The stretch of this target that stands out most is a phenylalanine with an arginine just before it in the chain: a flat aromatic face beside a positive charge, on a surface otherwise rich in acidic and polar groups. The target is a transglycosylase-like protein with an SLT domain, from Neorhizobium, and the sequence used may be only one domain of it. Such domains typically act on the sugar chains of bacterial cell walls.

Target sequence: MPADVQRLVAETARRYGVNEDLAVAIAWAESDFDTKRNSPKGARGPMQLMPETAARFGVEDICDPTQNVEGGVRYLRVLQEEFKNPLLIAAAYNSGEQRIYQYAGIPPFPETVRYVAKVINYQLGLRMPTPKSRVGISGARTFAGTDRGKDIRIVPIEKNGRFIGGVMHF

The binder is a nanobody, numbered here sequentially along its chain rather than by an antibody scheme.

Starting binder sequence: QVQLVETGGGLVQPGGSLRLSCTASGFTRIPIFMTWYRQAPGKQRELVAVINKDGSETNYTDSVRGRFTISRDNTKNMVYLQMNSLKPEDTAVYYCNVGFAGSWGQGTQVTVSS

Here is the predicted structure of the unmutated complex.
């Protein structure tokens, strides 16, 4: 059950001294708490643990939700100790820690940048504002292209080159 | 800029021993994991052993547990794999690396044959 997996992630993060909201956001971004999620590259389970990460932490059954979450959280603890900053931690979880060193920050990979945004928006409850969302309607009053035709290129806009709590613009 | 150079491979008889070395350079920080991999002909590269930053935690694939020992010397930027009780199925090119992605070295060939 997704709520049980979410509690498992939060409890495991607490036990290892990992930020609970960040761990939950990562599990959500990876699988939406799906215990059966598989990727083409071999990632498995609620925290999309790669076989190499499983090996690093001695995880015997990568498909077992408890072991999967423990491996992912233990990796997060290592990343938290090394990088401290949640943006770097999320980027490292997605791209591997060596990429953080290689690029001296968040790697400019489209997948990683989108992943970091997805994780942080969830962790902090951020929502991109649509200044006309109230005017154009609830979902029941849709124009051609308004509900489904909302610009999928609408992205948070940053102020001064940094994330600011609330709205981000690019 | 990360460069990895593996040495110490060779031809040995079953039951023999080898010690592999990996010199790592070009890092701005000491890698938090160093990993030995191997690739046999026609097979995918597989993880063999991993060691954390200070050497306090190690893990091994089941087929080598108890026979291989990974270690590191951060003052020399070296990682080692002591391989004992070698078997023909250990025949492969051995590589060291950092993390999930990065440049690979040339590797070092280990051949175990009677």
């Amino acid at each position: 059950m997704p709520a049980d997996v979410q509690r498992l992630v939060a409890e495991t993060a607490r036990r290892y001294g990992v930020n609970e909201d960040l761990a939950v956001a990562i599990a959500w971004a990876e699988s939406d708490f799906d215990t059966k999620r598989n990727s083409p590259k071999g990632a498995r389970g609620p925290m999309q643990l790669m076989p190499e990460t499983a090996a690093r932490f001695g995880v015997e059954d990568i498909c077992d939700p408890t072991q999967n979450v423990e491996g992912g959280v233990r990796y997060l603890r290592v990343l938290q100790e090394e990088f401290k900053n949640p943006l770097l931690i999320a980027a490292a979880y997605n791209s591997g820690e060596q990429r953080i060193y290689q690029y001296a920050g968040i790697p400019p990979f489209p997948e990683t940048v989108r992943y970091v945004a997805k994780v942080i928006n969830y962790q902090l409850g951020l929502r991109m504002p649509t200044p006309k969302s109230r005017v154009g309607i609830s979902g029941a009053r849709t124009f051609a292209g308004t509900d489904r035709g909302k610009d999928i290129r609408i992205v948070p806009i940053e102020k001064n080159g940094r994330f600011i709590g609330g709205v981000m613009h690019f | 800029q990360v460069q990895l150079v593996e040495t110490g491979g060779g031809l040995v008889q079953p039951g023999g021993s080898l010690r592999l070395s990996c010199t790592a350079s070009g890092f701005t920080r000491i890698p938090i994991f160093m990993t030995w991999y191997r690739q046999a002909p026609g097979k995918q590269r597989e993880l063999v052993a991993v060691i954390n930053k200070d050497g306090s935690e190690t893990n091994y694939t089941d087929s080598v547990r108890g026979r291989f020992t990974i270690s590191r010397d951060n003052t020399k930027n070296m990682v080692y794999l002591q391989m004992n009780s070698l078997k023909p199925e250990d025949t492969a090119v051995y590589y060291c690396n950092v993390g999930f992605a990065g440049s690979w070295g040339q590797g070092t060939q280990v051949t175990v044959s009677s």

The structures and binding effects described here are all computed, so they are best taken as a model's reasonable guesses, not as measurements.

On the target, the pair is R56 and F57. Around them lie the acids E52, E82 and E97, the base R74, and Y75, V78, Q98 and Y101. In the starting model, the binder's F33, in CDR1, sat against R56, F57, Y75 and V78, while its neighbor I32 met V78, E82 and E97. R29, also in CDR1, lay on Y101. In CDR2, K53 paired with E82 and E57 with R74, opposite charges in both cases, and the side chain of N59 hydrogen-bonded to the backbone of R56. F100, in CDR3, rested near E52, R56 and G96. Each variant below was compared with the incumbent, the best design up to that point.

The first variant carried R29W, in CDR1, and it ranked better than the starting design. R29 had lain against the target's Y101, and W29 did the same, with a broad aromatic ring in place of a charged chain. That ring probably suits a tyrosine better. The gain came even though binder E57 lost its salt bridge with R74 and V98 its contact with Q98. R29W was carried forward.

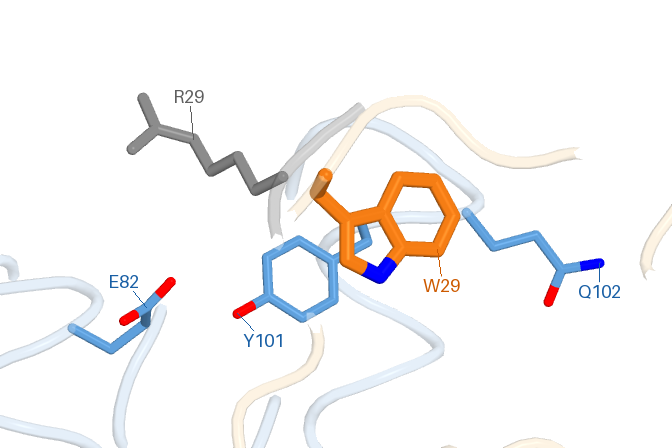
Close-up of R29W, old side chain gray and new one orange, with target residues E82, Y101 and Q102 in blue. Here and below, any dashes link polar atoms that lie close in one sampled model; the text counts only contacts that most of the models share.

Next came a double variant, I32Y with F33Q, both in CDR1. Its predicted affinity fell far below the incumbent's. I32 had been in contact with E82, E97 and Y101, and F33 with R56, F57 and V78; with both replaced, the model no longer placed the binder reliably. Glutamine is polar and lacks the ring that F33 offered F57, a likely part of the problem, but this variant cannot separate the two edits. The incumbent stayed.

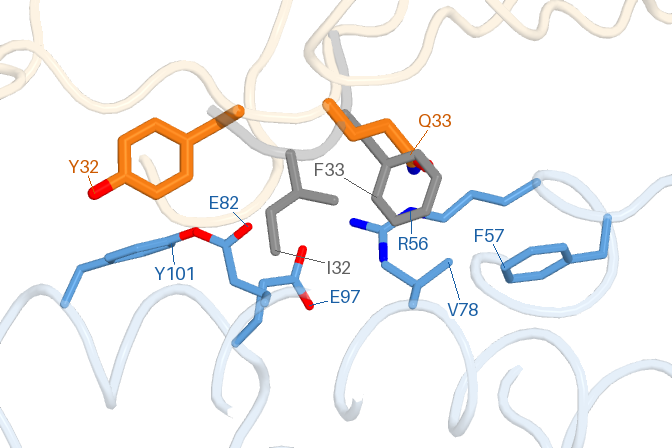
Close-up of I32Y and F33Q, laid onto the earlier design's pose, with target residues R56, F57, V78, E82, E97 and Y101.

N59F, in CDR2, ranked worse. In the incumbent, N59 made only light contact with the target around A55, R56, F57 and G58. F59 settled against G58, a residue with no side chain to offer an aromatic ring, so the added bulk probably bought little. N59 was kept.

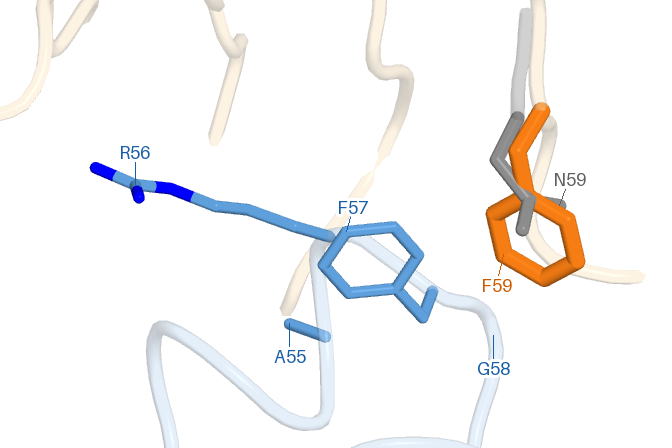
Close-up of N59F with target residues A55, R56, F57 and G58.

Another double variant joined F33W in CDR1 to F100Y in CDR3, and the predicted effect was strongly negative. F33 had filled the space by R56, F57 and V78, and F100 had touched Q98; neither replacement could be placed with confidence. Tryptophan is larger than phenylalanine and may not fit the same space, though F100Y could share the blame. Neither edit was retained.

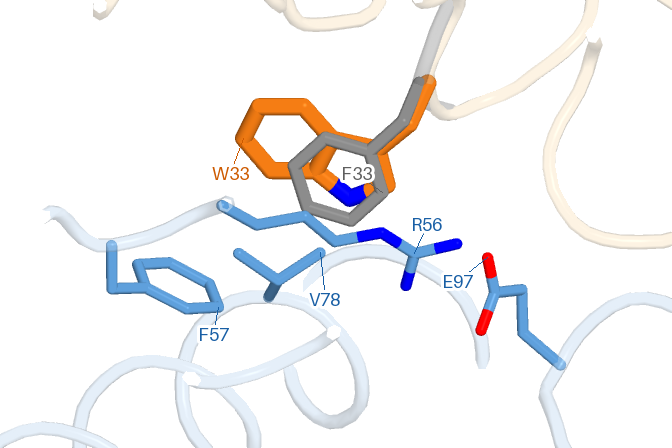
Close-up of F33W, laid onto the earlier design's pose, with target residues R56, F57, V78 and E97.

F33A changed that CDR1 position alone, and again predicted affinity decreased greatly. Alanine keeps almost nothing of the side chain that had covered R56, F57 and V78, and the binding pose became unreliable. Here the loss belongs to a single edit, which suggests that the bulk of F33 matters in its own right. The incumbent held.

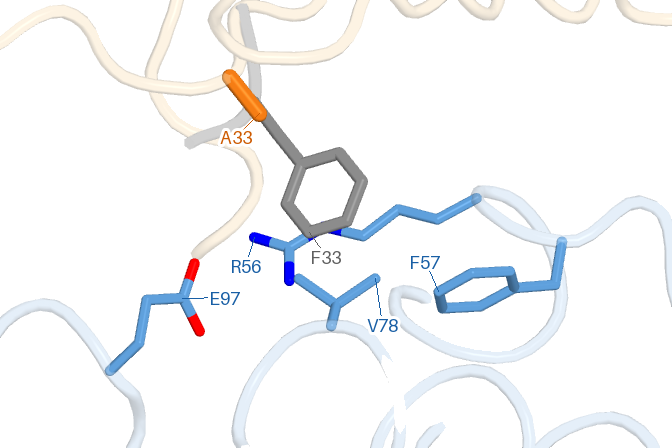
Close-up of F33A, laid onto the earlier design's pose, with target residues R56, F57, V78 and E97.

With N59R, back in CDR2, predicted affinity was essentially unchanged. Where N59 had only brushed the target, R59 lay against F57 and G58. The extra contact may have been offset by bringing a positive charge into the neighborhood of R56. Without a gain, the edit was not adopted.

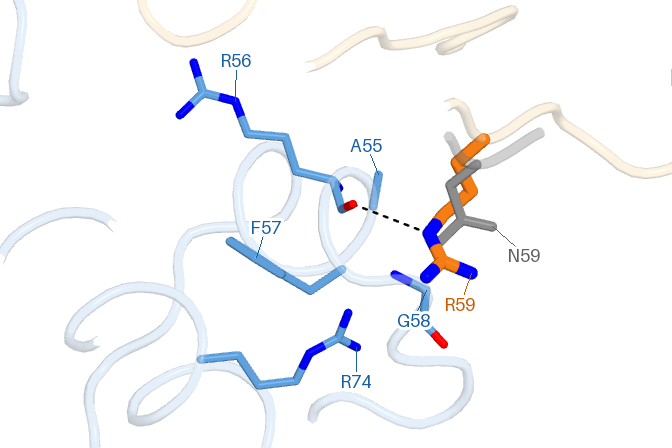
Close-up of N59R with target residues A55, R56, F57, G58 and R74.

V50F, also in CDR2, ranked worse than the incumbent. Both the old valine and the new phenylalanine touched R56, and the variant even gained a contact from L47 to R56 and a salt bridge from E57 to R74. The contacts therefore don't explain the drop; the larger ring may simply be crowded there. V50 stayed.

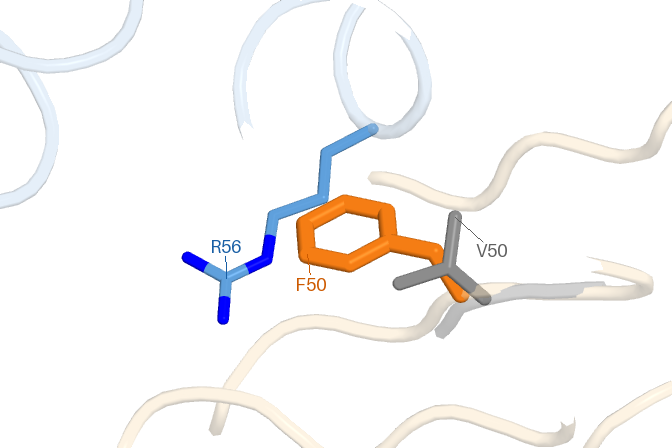
Close-up of V50F with target residue R56.

In W29V, the tryptophan adopted earlier in CDR1 gave way to valine, and predicted affinity fell. V29 still reached Y101, and E57 regained its bridge to R74, yet neither made up the difference. Valine is small and has no ring, so it probably covers the tyrosine less well. W29 was kept.

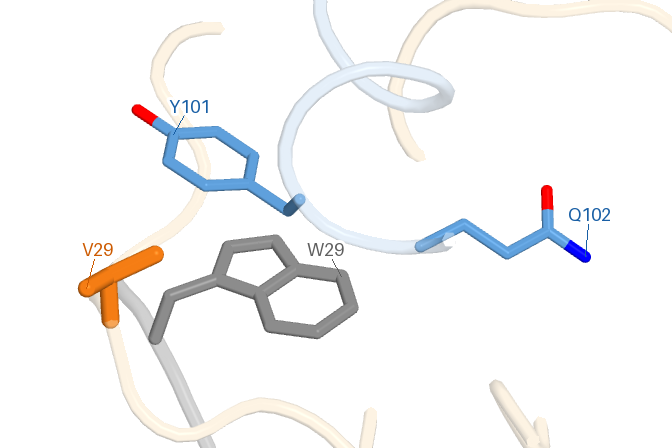
Close-up of W29V with target residues Y101 and Q102.

A variant pairing N52T in CDR2 with F100D in CDR3 ranked better. N52 had made no lasting contact with the target, whereas T52 touched V78. F100 had rested on Q98; D100 only grazed Q98 and Q102, polar residues that an acid may tolerate well. E57 also met F57 and bridged to R74 again. The gain belongs to the pair, since neither edit was tried alone. Both were carried forward.

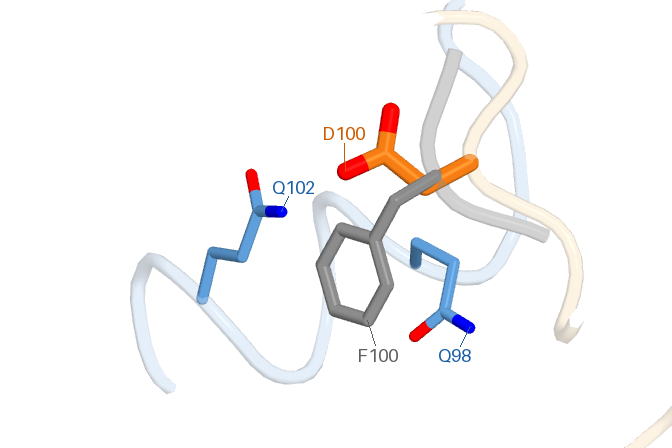
Close-up of F100D with target residues Q98 and Q102.

W29M in CDR1 and N59Y in CDR2 were then combined, and the variant ranked far worse. In the incumbent, W29 lay on Y101 and the side chain of N59 hydrogen-bonded to the backbone of A55. Neither new side chain had a dependable position. Methionine gives up the aromatic ring and tyrosine adds bulk, but how much each contributed is unknown. The incumbent remained.

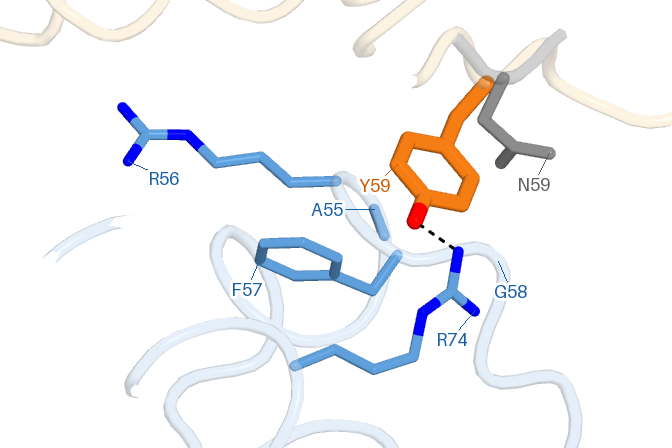
Close-up of N59Y with target residues A55, R56, F57, G58 and R74.

D100E, in CDR3, left the predicted affinity about where it was. D100 had grazed Q98 and Q102, and E100 came only lightly near Q98. The two side chains carry the same charge and differ little in length, which fits so small an effect. D100 was retained.

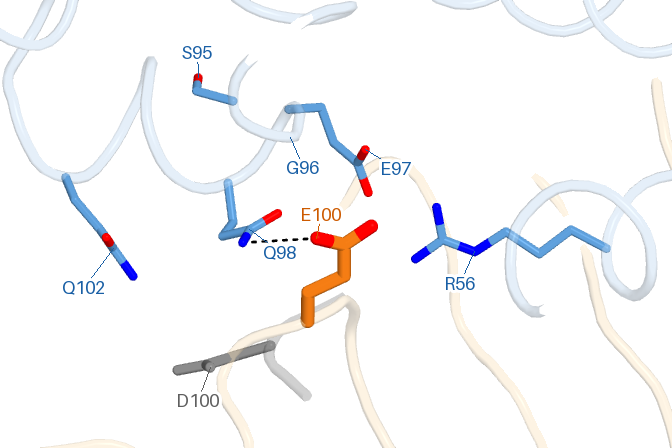
Close-up of D100E with target residues R56, S95, G96, E97, Q98 and Q102.

For P31D, in CDR1, the predicted effect was negative and large. P31 had no lasting contact with the target, so its own contacts offer no explanation, yet the variant's pose could not be trusted. One possibility is charge: the next residue, I32, sits by the acids E82 and E97, a poor setting for another acid. P31 was kept.

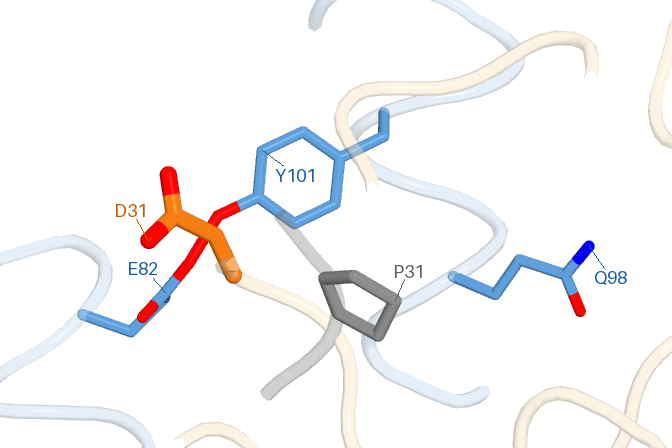
Close-up of P31D with target residues E82, Q98 and Y101.

F33L, in CDR1, ranked far worse. F33 now reached R56, F57, Y75, V78 and E97, while L33 held on to F57 alone. The whole binder shifted, and I32 lost F83 and Y101 while T52 lost V78. Leucine is greasy but not aromatic, so hydrophobic character alone seems not to be enough here. The edit was dropped.

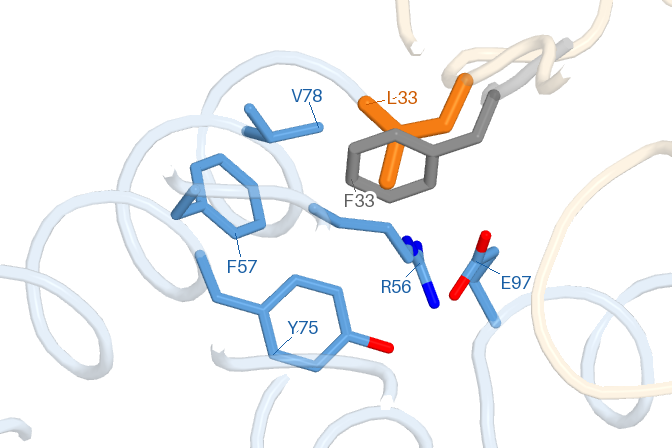
Close-up of F33L with target residues R56, F57, Y75, V78 and E97.

T58I, in CDR2, ranked better, although neither the threonine nor the isoleucine made a lasting contact with the target. The visible change was next door: the side chain of N59 moved its hydrogen bond from the backbone of A55 to that of R56, and also met F57. Perhaps the edit helps indirectly through N59, but the contacts don't settle it. T58I was carried forward.

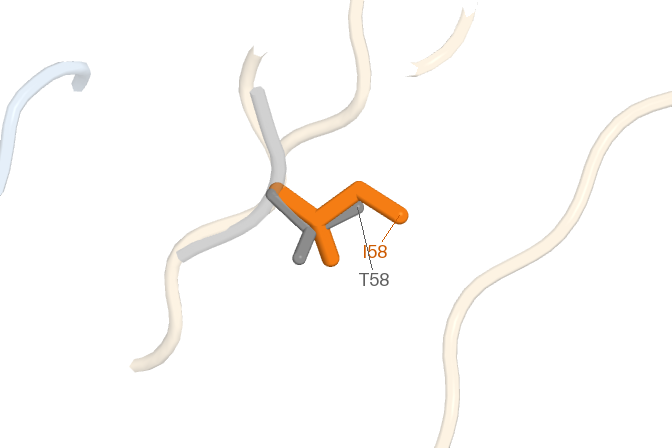
Close-up of T58I, with no target residue close enough to be drawn.

F33K put a positive charge at the CDR1 position, and predicted affinity dropped steeply. The phenylalanine's contacts with R56, F57, Y75, V78 and E97 gave way to a pose the model could not settle. Lysine lacks the ring and would bring its charge close to R56, which probably repels it. F33 stayed.

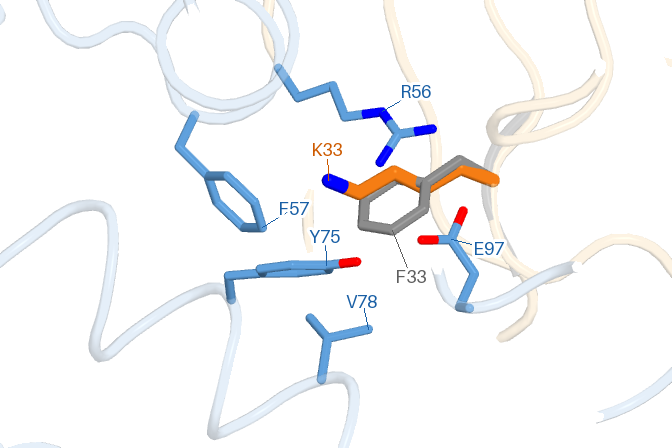
Close-up of F33K, laid onto the earlier design's pose, with target residues R56, F57, Y75, V78 and E97.

G99K, in CDR3, ranked worse. G99 had lightly touched R56 and Q98; K99 lay against R56, setting like charges side by side, which likely counts against it. W29 also lost its contact with Q102. The incumbent was unchanged.

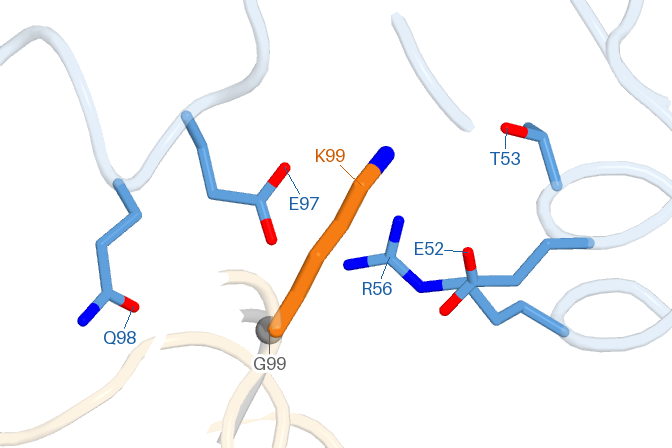
Close-up of G99K with target residues E52, T53, R56, E97 and Q98.

The best design overall was therefore the one carrying R29W, N52T, T58I and F100D, with a predicted affinity far above the starting design's and a confidently modelled interface.

Final binder sequence: QVQLVETGGGLVQPGGSLRLSCTASGFTWIPIFMTWYRQAPGKQRELVAVITKDGSEINYTDSVRGRFTISRDNTKNMVYLQMNSLKPEDTAVYYCNVGDAGSWGQGTQVTVSS

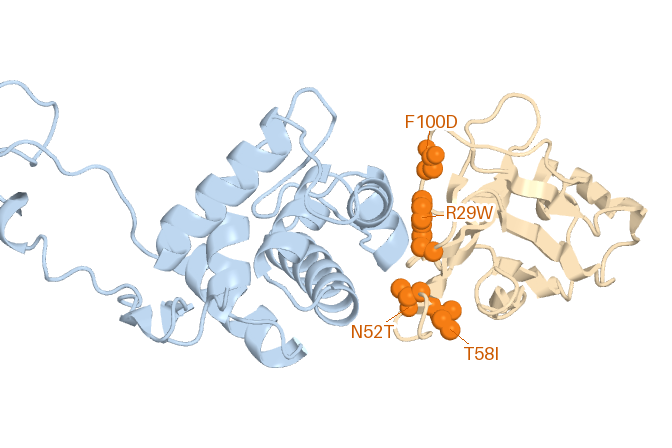
The whole final complex, target in pale blue and binder in pale orange, with side chains that differ from the start shown as orange spheres.

What the predictions favor is, above all, a phenylalanine at binder position 33, set among R56, F57, Y75, V78 and E97. Alanine, leucine and lysine each failed there alone; glutamine and tryptophan failed too, though alongside other edits. Beside it, I32 covers E82, F83, E97 and Y101, but its only replacement was tried together with F33Q, so its own weight is unknown. Position 29 wants a broad aromatic ring for Y101: tryptophan ranked above both arginine and valine.

In CDR2, position 59 seems best left polar. Asparagine and arginine came out level and phenylalanine worse, while tyrosine was tried only with W29M. V50 is better left small than swapped for phenylalanine. T52 and D100 arrived together, so their shares of the gain are unresolved, though glutamate served about as well as aspartate at 100. Isoleucine at 58 helped for reasons the contacts don't show.

Charge deserves equal care. K53 facing E82, and E57 facing R74 and R77, are sensible pairings, though neither binder residue was ever varied. The predictions speak against lysine near R56, at position 33 or 99, and against aspartate in place of P31. One blemish remains untested: the binder's D62 lies close to the target's E60, like charge near like.